# Reading an antibody interface with a CAP domain protein

The target is a CAP domain-containing protein from Actinomycetes, and the sequence shown may be just one domain of it. The site is made mostly of loops, with a little helix and strand, and mixes aromatic side chains with acidic and small polar ones. The binder is an antibody Fv, the paired heavy-chain and light-chain variable domains.

Target sequence: MTSLEKQVFDNVNAQRTANGCAALVVDASLQKAAHDYAAEMVRTHNFSHTSASGKSPTDRVKDAGYTRGGVGENIAMGFEGDPNGVVNNATYGWMSSSGHRANILNCGYTRTGVGYDSGNIDPNYADGSWVQVFG

Starting antibody: VH: QVQLVESGGNVVQPGRSLRLSCTASGFTVRDYDMHWVRQAPDKGLEWVAIIKYEDGDKFYADSVKGRFTISRDNSKDTLYLQMNSLRAEDTAVYYCAKGASSRAPHGPFDVWGQGTTVTVSS VL: DIQMTQSPSTLSASVGDRVTITCRASQSVLSYLAWYQQKPGKAPKLLIYKASNLESGVPSRFSGSGSGTEFTLTISGLQPDDFATYYCQQSYSLFTFGQGTKVEIK

Structure prediction before any mutation:
């Protein structure tokens, strides 16, 4: 887990504990899946929960060795390497999106991984690629 | 060709309602952040509202919260602004504007409509 | 709420001049700042995005710089077509415009 990935992880856990959920712990397989997918979205210029090769978040975590079920995924592009912005920005942060917020505040998740890649998903405007997976 | 065309501007009394429309062509509205921006006579630009791509989350300037509602009809590639409880200070040319990149946050507004004029007076 | 302050509000210049317009944000907006040109009776036109990137079709005499809280728009070799009002706009959190800078002929 890189420094920026850890800062996203810490910001998400701060939101979880402030809202009555237990803090998540890093899972090695979820971490690998998240990190690899952040880079893959840059490489393929494909911003989607379904990868360019047709794989779902569940498929990707299985490929990384995750054996439990019930995964969630938040993705984002942009934010210029600003981990607080990814989670907390009032307009575009995950906590300001109903679907992304629902994943962060799902108290049934106990495990996570966070991925960041500095490359461009959108060649004109993208300034970073971010993935969080939950299990 | 990418184009935005506003309609529905009118002269109305304070306290009344008005609905503006913005028809898009040359792109799929659902894929982009869409905005309303207004400009009072001889004044600067004021951002009014956004509806975000795909998920449709909405945000408003404080000056219009609780009175204005942004919405879209993706089947018609049309953006709307429902304006309730209109006040004299809402008098302006209203522009719709497109965020520059599909699914990218923080984008500039690269395409603007011609504007439609709303006048709120007694 | 992020406030954007432009200076000057009005400037007088001659064709060929180098003009600089500044924009200050009340808190960091990273590089999420755009510049627009507006002529009377017309919609604004995008000039610069992400602080320093020139929009397609905009003359190279326009340039932008800055990050965080301080930004500049520079017009090198002002042309007759450049007499207009210019706005900065942050898009980091919500979308706030500066109050505008009118560039007038001297």
């Amino acid at each position: 887990m890189t420094s920026l990935e850890k800062q996203v992880f810490d910001n998400v856990n701060a939101q979880r504990t402030a809202n009555g959920c237990a803090a998540l712990v890093v899972d090695a397989s979820l971490q690998k899946a998240a990190h690899d997918y952040a880079a893959e979205m840059v490489r393929t210029h494909n911003f989607s929960h379904t990868s360019a090769s047709g794989k779902s978040p569940t498929d990707r975590v299985k490929d990384a060795g995750y054996t439990r079920g019930g995964v969630g995924e938040n993705i984002a592009m942009g934010f210029e390497g600003d981990p607080n912005g990814v989670v907390n920005n009032a307009t575009y942060g995950w906590m300001s999106s109903s679907g992304h917020r629902a994943n962060i505040l799902n108290c049934g998740y106990t495990r996570t991984g966070v991925g960041y890649d500095s490359g461009n998903i959108d060649p004109n405007y993208a300034d970073g690629s971010w993935v969080q997976v939950f299990g | 060709q990418v184009q935005l065309v506003e309609s529905g501007g009118n002269v109305v009394q304070p306290g009344r309602s008005l609905r503006l429309s913005c028809t898009a062509s040359g792109f799929t509205v659902r894929d982009y952040d869409m905005h309303w921006v207004r400009q009072a006579p001889d004044k600067g630009l004021e951002w009014v509202a956004i509806i975000k791509y795909e998920d449709g989350d909405k945000f408003y300037a404080d000056s219009v919260k609780g009175r204005f509602t942004i919405s879209r009809d993706n089947s018609k590639d049309t953006l709307y602004l429902q304006m309730n409880s209109l006040r004299a200070e809402d008098t302006a040319v209203y522009y719709c504007a497109k965020g520059a990149s599909s699914r990218a946050p923080h984008g500039p507004f690269d395409v603007w409509g011609q504007g439609t004029t709303v006048t709120v007076s007694s | 709420d992020i406030q954007m302050t432009q200076s000057p509000s009005t400037l007088s210049a001659s064709v060929g001049d180098r003009v600089t317009i500044t924009c200050r944000a009340s808190q960091s907006v990273l590089s999420y700042l755009a510049w627009y040109q507006q002529k009377p009776g017309k919609a604004p036109k995008l000039l610069i995005y992400k602080a320093s990137n020139l929009e397609s079709g905009v003359p190279s005499r326009f340039s932008g710089s800055g990050s965080g809280t301080e930004f500049t728009l520079t017009i090198s070799g002002l042309q007759p077509d450049d007499f207009a009002t210019y706005y900065c706009q942050q898009s980091y959190s919500l979308f706030t415009f500066g109050q505008g800078t009118k560039v007038e002929i001297k």

Nothing here is measured: every structure and binding effect is a computational prediction. Numbering is sequential along each chain and follows no antibody scheme.

At the start, the third heavy-chain binding loop, CDR-H3, lies across target F47, M77, F79, Y92 and Y125. CDR-H2 and CDR-L3 meet around target T91, CDR-L1 faces target F79 and E80, and CDR-L2 reaches target D127. Each step makes replacements in the parent sequence, meaning the best design so far.

## 1. Heavy-chain G107T and light-chain N53K

The predicted grip of this variant on the target tightens. Neither original residue has a stable contact. In CDR-H3, the new threonine rests against target Y125, supplying a side chain where glycine has none. In CDR-L2, the longer lysine reaches the backbone of target P123 and donates a hydrogen bond.

Both replacements engage the same target loop, and either could account for the gain. Both are carried forward.

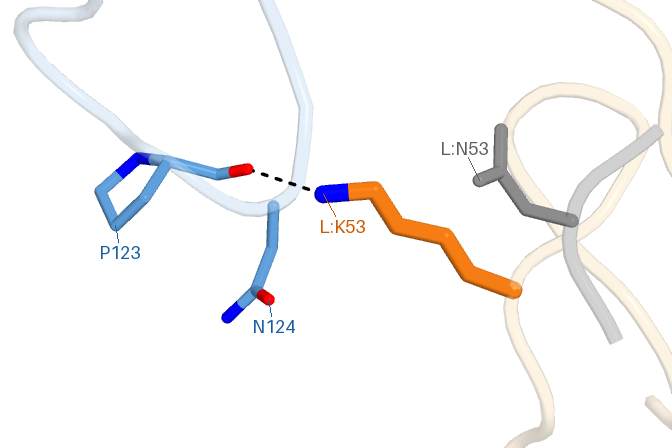
Light-chain N53K beside target P123 and N124, with the old side chain gray, the new one orange and target residues blue. Dashes in these pictures mark polar contacts in a single prediction; the description keeps to bonds found in a majority of the models.

## 2. Heavy-chain I50F/D55A/F59L and light-chain L30I

For these replacements, the model expects binding to hold about level. In CDR-H2, phenylalanine at heavy-chain 50 turns a glancing contact into packing against target T91 and Y92, while leucine at heavy-chain 59 still covers target T91. Alanine at heavy-chain 55 gives up the hydrogen bond to target S97. Isoleucine at light-chain 30 loses leucine's packing with target F79 and E80.

Gains and losses may cancel. The parent sequence stays.

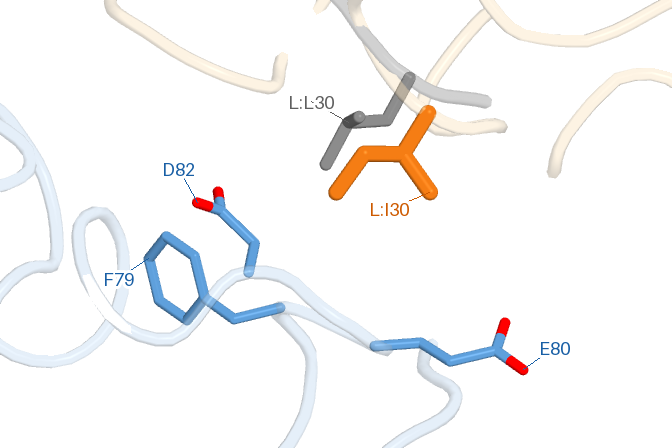
Light-chain L30I with target F79, E80 and D82.

## 3. Heavy-chain A100D/A104S

Benchmarked against the parent sequence, this variant ranks lower for predicted binding. Both positions lie in CDR-H3. Heavy-chain A100 sits against target Y125, whereas aspartate finds no lasting partner. Heavy-chain 104 only grazes target M77 and D122, whether it is alanine or serine.

Exchanging a methyl group for a charged side chain beside an aromatic ring is a plausible cost, although the serine could contribute too. Neither replacement is kept.

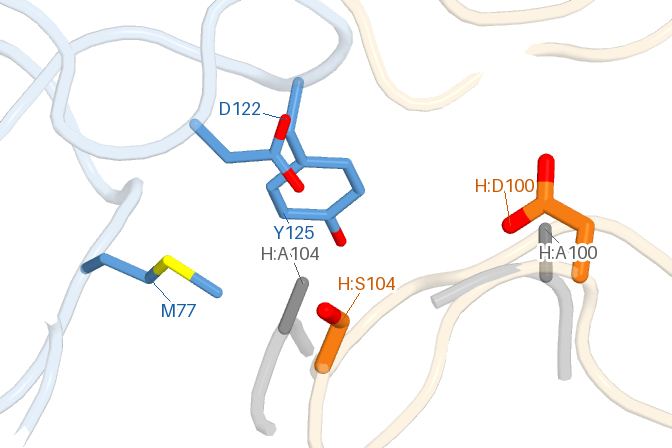
Heavy-chain A100D/A104S with target M77, D122 and Y125.

## 4. Heavy-chain D55G/A100D/P105T and light-chain S31K

With these replacements, the antibody is predicted to bind far less strongly. Glycine at heavy-chain 55 loses the hydrogen bond to target S97, and lysine at light-chain 31 loses those to target E80. Threonine at heavy-chain 105 keeps proline's contact with target Y92 but lets go of target M77.

Heavy-chain 100 again leaves target Y125, now joined by heavy-chain S101 and P108. This suggests a wider disturbance of CDR-H3, but the step cannot single out its cause. The variant is dropped.

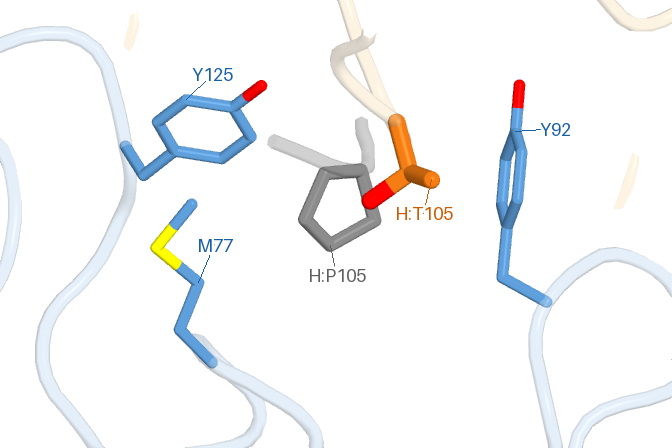
Heavy-chain P105T with target M77, Y92 and Y125.

## 5. Heavy-chain T107I and light-chain S93G

Frankly, this variant looks like a setback in the predictions. Isoleucine lies against target Y125 as threonine does, but lacks its hydroxyl. In CDR-L3, serine brushes target N89, A90 and T91, and glycine brushes only the last. Nearby, light-chain F95 loses its packing with target T91.

Glycine may make that loop more flexible, but these modest contact changes do not clearly explain the decline. The parent sequence is retained.

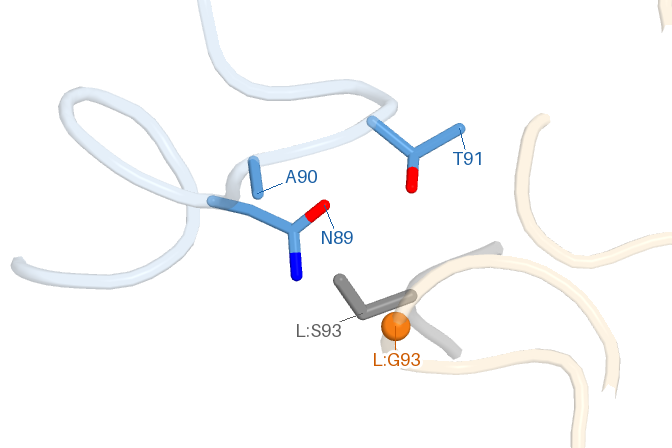
Light-chain S93G with target N89, A90 and T91.

## 6. Heavy-chain D55E and light-chain S93N

The modelled grip neither tightens nor loosens appreciably. Glutamate preserves aspartate's hydrogen bond to target S97 and, being longer, also reaches the backbone of target G99. Asparagine turns serine's faint contact into hydrogen bonds with the backbone and side chain of target T91.

Added hydrogen bonds need not pay off. Polar groups must give up water to form them, which may offset the benefit here. Neither replacement is adopted.

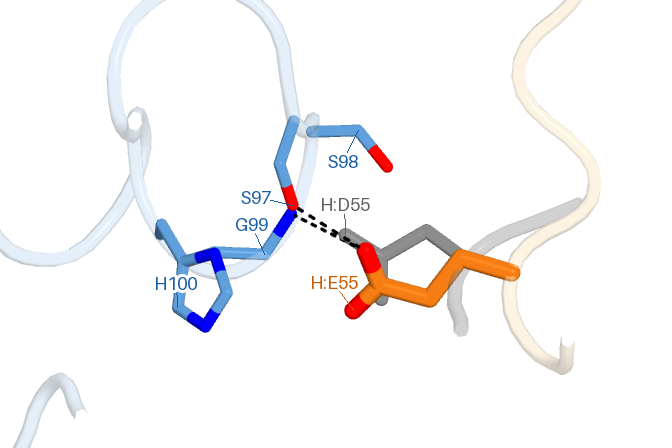
Heavy-chain D55E with target S97, S98, G99 and H100.

## 7. Heavy-chain H106G and light-chain S31K

For this pair, the model expects binding to fall. The CDR-H3 histidine lies against target F79 and Y92, and glycine has no side chain to offer these rings. The neighboring heavy-chain P105 shifts its contact from target M77 to F79. In CDR-L1, lysine again forfeits serine's hydrogen bonds to target E80.

Uncovering the aromatic patch is a reasonable explanation, though the replacements are not tested separately. The parent sequence stays.

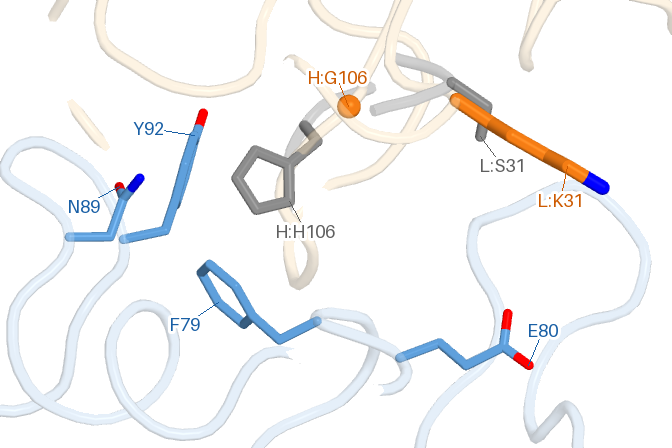
Heavy-chain H106G and light-chain S31K with target F79, E80, N89 and Y92.

## 8. Heavy-chain D33P/E54S

Set against the parent sequence, this variant ranks about equally for predicted binding. Proline in CDR-H1 removes aspartate's hydrogen bond to target Y92, and serine in CDR-H2 loses glutamate's bond to target H100. Meanwhile, heavy-chain R103 gains a salt bridge to target D122, a hydrogen bond to the target I121 backbone and packing with target M77.

Either the lost bonds are worth little or the arginine compensates. The replacements are not kept.

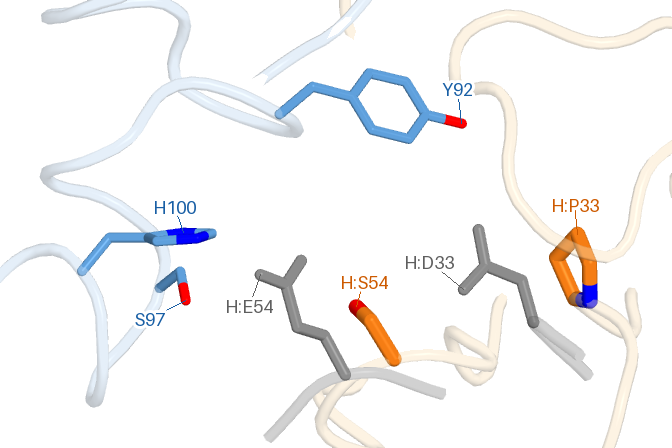
Heavy-chain D33P/E54S with target Y92, S97 and H100.

## 9. Heavy-chain P105T and light-chain S31K

Given this pair, the antibody is expected to bind more strongly. Threonine stays against target Y92 and exchanges proline's packing with target M77 for a hydrogen bond to its backbone. Lysine loses the bonds to target E80 and has no stable partner. Light-chain L30 and Y32 also stop packing against that glutamate, while light-chain Y92 settles against target F79 and D82.

Both replacements join the parent sequence, with their separate contributions unknown. Step 4 contains this same pair on the same background, so its large predicted loss traces to adding heavy-chain D55G/A100D.

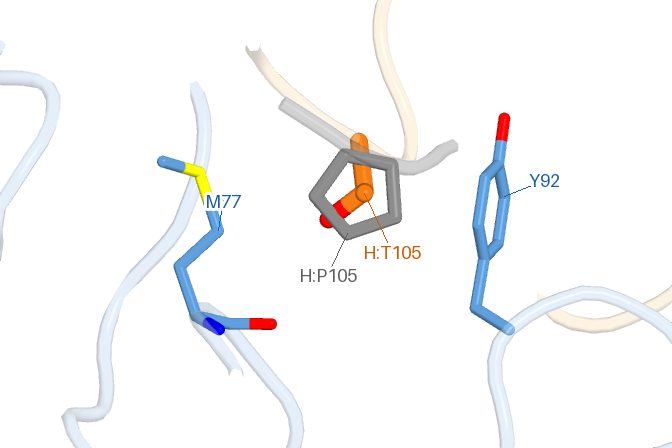
Heavy-chain P105T with target M77 and Y92.

## 10. Heavy-chain A100D/R103T

In the predictions, this variant looks like a long stride backward. This time aspartate keeps alanine's packing with target Y125 and even hydrogen-bonds to it. Threonine at heavy-chain 103, like arginine, only skims target F47 and M77. Elsewhere, hydrogen bonds disappear between heavy-chain S101 and target D122, and between heavy-chain T105 and the target M77 backbone.

The contacts do not explain so large a drop. One possibility is that negative charge is unwelcome near a target loop already carrying D122 and D127. The variant is set aside.

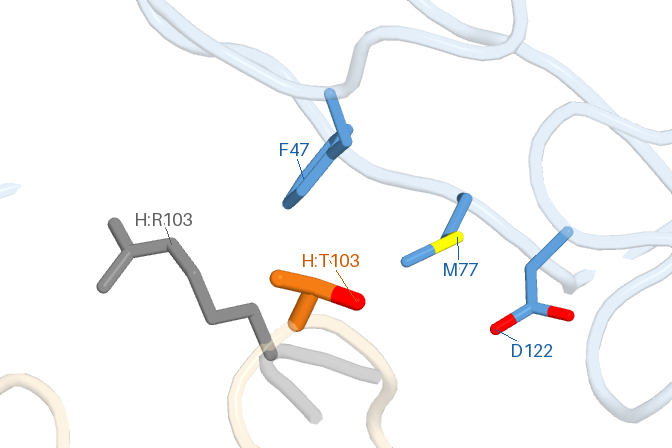
Heavy-chain R103T with target F47, M77 and D122.

## 11. Heavy-chain R103T/H106M

The computed grip of this variant is essentially unchanged. Heavy-chain 103 remains peripheral. Methionine, flexible and nonpolar, takes over histidine's packing with target F79 and Y92, which glycine fails to do in step 7.

The hydrogen bonds lost in step 10 vanish here too, with no net penalty. Since heavy-chain R103T is common to both steps, suspicion for the earlier drop falls on heavy-chain A100D. The parent sequence does not change.

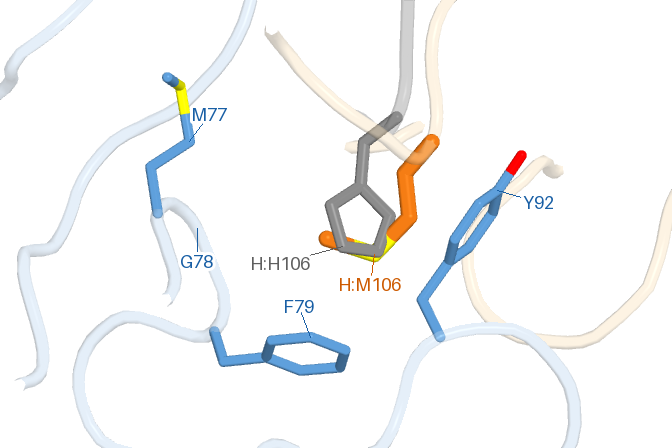
Heavy-chain H106M with target M77, G78, F79 and Y92.

## 12. Heavy-chain A100D/H106M

Here the model expects binding to fall sharply. Methionine again covers target F79 and Y92, and its backbone gains a hydrogen bond to target Y125. Aspartate, however, loses alanine's contact with that tyrosine, and heavy-chain S101 also comes away from it.

New hydrogen bonds from heavy-chain T105 and light-chain K50 to target Y125 do not rescue the variant. Comparison with step 11 again points toward the aspartate, and the pair is discarded.

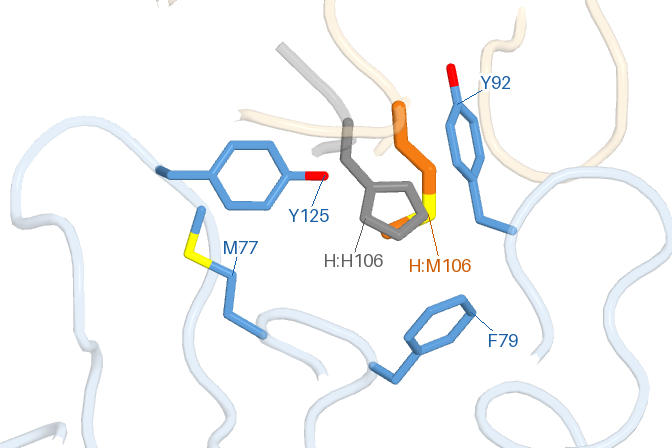
Heavy-chain H106M with target M77, F79, Y92 and Y125.

## 13. Heavy-chain T105I and light-chain K50L/S91A/L94Y

Compared with the parent sequence, this variant ranks lower for predicted binding. Isoleucine at heavy-chain 105 still meets target Y92 but has no hydroxyl for the target M77 backbone. Leucine at light-chain 50 lies against target Y125 and A126 but sacrifices the salt bridge to target D127. Light-chain 91 remains marginal, and tyrosine at light-chain 94 adds packing with target A90 and T91 while keeping its backbone hydrogen bond.

The added packing may not repay the lost polar contacts, although heavy-chain F59 and A100 also lose packing. None of these replacements is kept.

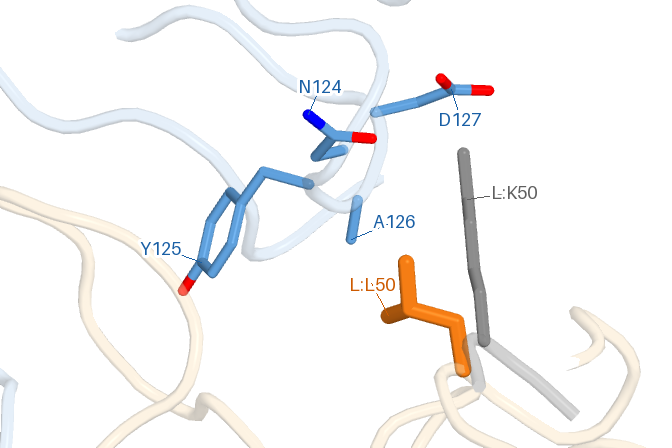
Light-chain K50L with target N124, Y125, A126 and D127.

## 14. Heavy-chain A100D/S102E

Edited this way, the antibody is predicted to bind much less strongly. Aspartate loses alanine's contact with target Y125, and heavy-chain 102 has no stable partner as either serine or glutamate. Heavy-chain A104 and T105 lose their respective packing and hydrogen bond with target M77.

Both replacements add negative charge to CDR-H3, so repulsion from the acidic target loop is again a plausible reading. The parent sequence stands.

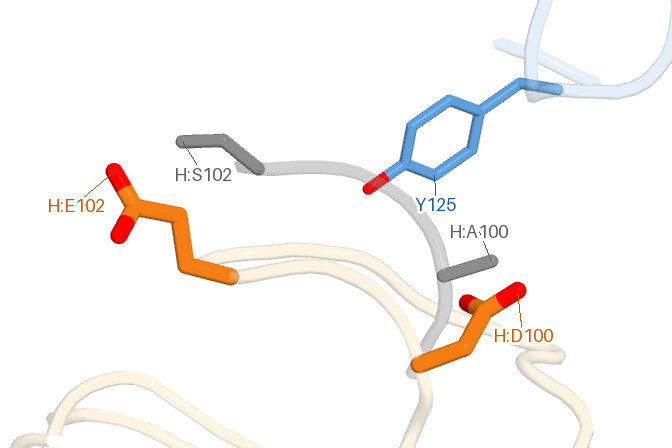
Heavy-chain A100D/S102E with target Y125.

## 15. Heavy-chain R103T/H106M and light-chain S91L/F95N

This variant looks like an improvement in predicted binding. The heavy-chain replacements behave as in step 11, with threonine at the margin and methionine against target F79 and Y92. In CDR-L3, leucine only grazes target Y92, as serine does. Asparagine trades phenylalanine's packing with target T91 and Y92 for a hydrogen bond to that tyrosine.

The surroundings rearrange too. Heavy-chain D33 loses its bond to target Y92, and heavy-chain I50 takes over from heavy-chain K52 in packing against the ring. Heavy-chain K52 and D55 gain hydrogen bonds to the backbones of target S96 and G99, respectively.

Because the heavy-chain pair alone is neutral, the gain appears to require the light-chain pair, though which member matters is unresolved. All four replacements are carried forward.

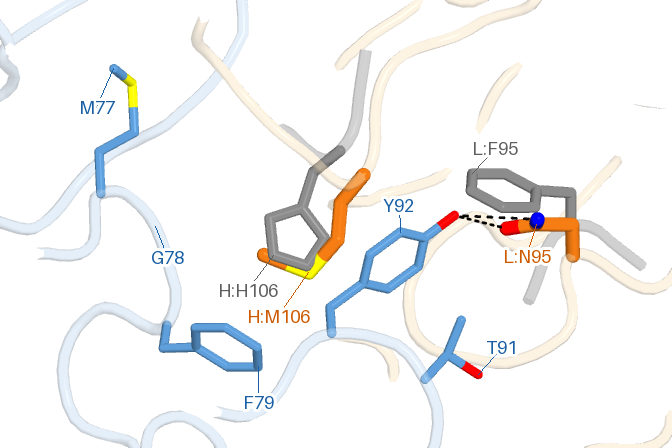
Heavy-chain H106M and light-chain F95N with target M77, G78, F79, T91 and Y92.

## The resulting design

The step 15 variant is the best overall. It ranks far above the start for predicted binding, and its interface is modelled with confidence. It carries heavy-chain R103T/P105T/H106M/G107T and light-chain S31K/N53K/S91L/F95N.

Final antibody: VH: QVQLVESGGNVVQPGRSLRLSCTASGFTVRDYDMHWVRQAPDKGLEWVAIIKYEDGDKFYADSVKGRFTISRDNSKDTLYLQMNSLRAEDTAVYYCAKGASSTATMTPFDVWGQGTTVTVSS VL: DIQMTQSPSTLSASVGDRVTITCRASQSVLKYLAWYQQKPGKAPKLLIYKASKLESGVPSRFSGSGSGTEFTLTISGLQPDDFATYYCQQLYSLNTFGQGTKVEIK

Some retained residues have changed roles. Light-chain K31 now forms a salt bridge with target D127, light-chain K53 rests against target N124, and heavy-chain T105 contacts target Y92 without its earlier hydrogen bond to target M77.

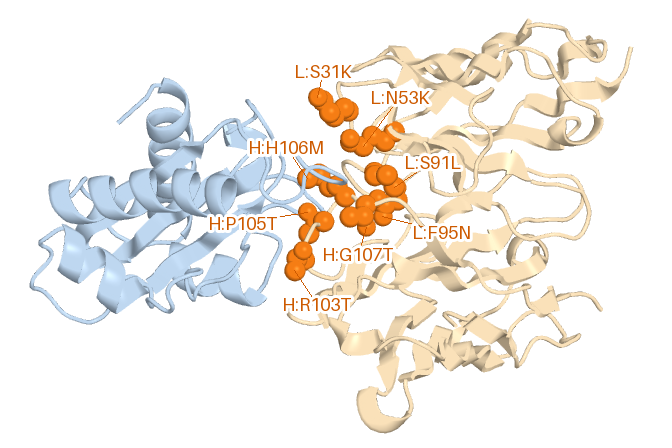
The whole final complex, with the target pale blue, the antibody pale orange and side chains that differ from the start as orange spheres.

## What this target wants from a binder

The predictions favor covering the target's aromatic residues. Target Y125 is surrounded by compact, uncharged heavy-chain A100, S101, T107 and P108, together with light-chain Y49. Target F79 and Y92 suit a substantial side chain at heavy-chain 106, either methionine or histidine. In the best design, target Y92 also meets threonine at heavy-chain 105 and a polar partner, asparagine, at light-chain 95, introduced together with light-chain L91.

Around this core, the favored design places lysines at light-chain 31, 50 and 53, along the acidic target loop from D122 to D127. Heavy-chain K52, D55 and D57 hydrogen-bond to the target stretch from S96 to G99, and CDR-L3 holds target T91.

Above all, the predictions argue against aspartate at heavy-chain 100: it is never tested alone, but every variant carrying it ranks lower, usually by a wide margin. More tentatively, since each comes with other replacements, they disfavor glycine at heavy-chain 106 or light-chain 93, isoleucine at heavy-chain 105 or 107, and loss of the positive charge at light-chain 50.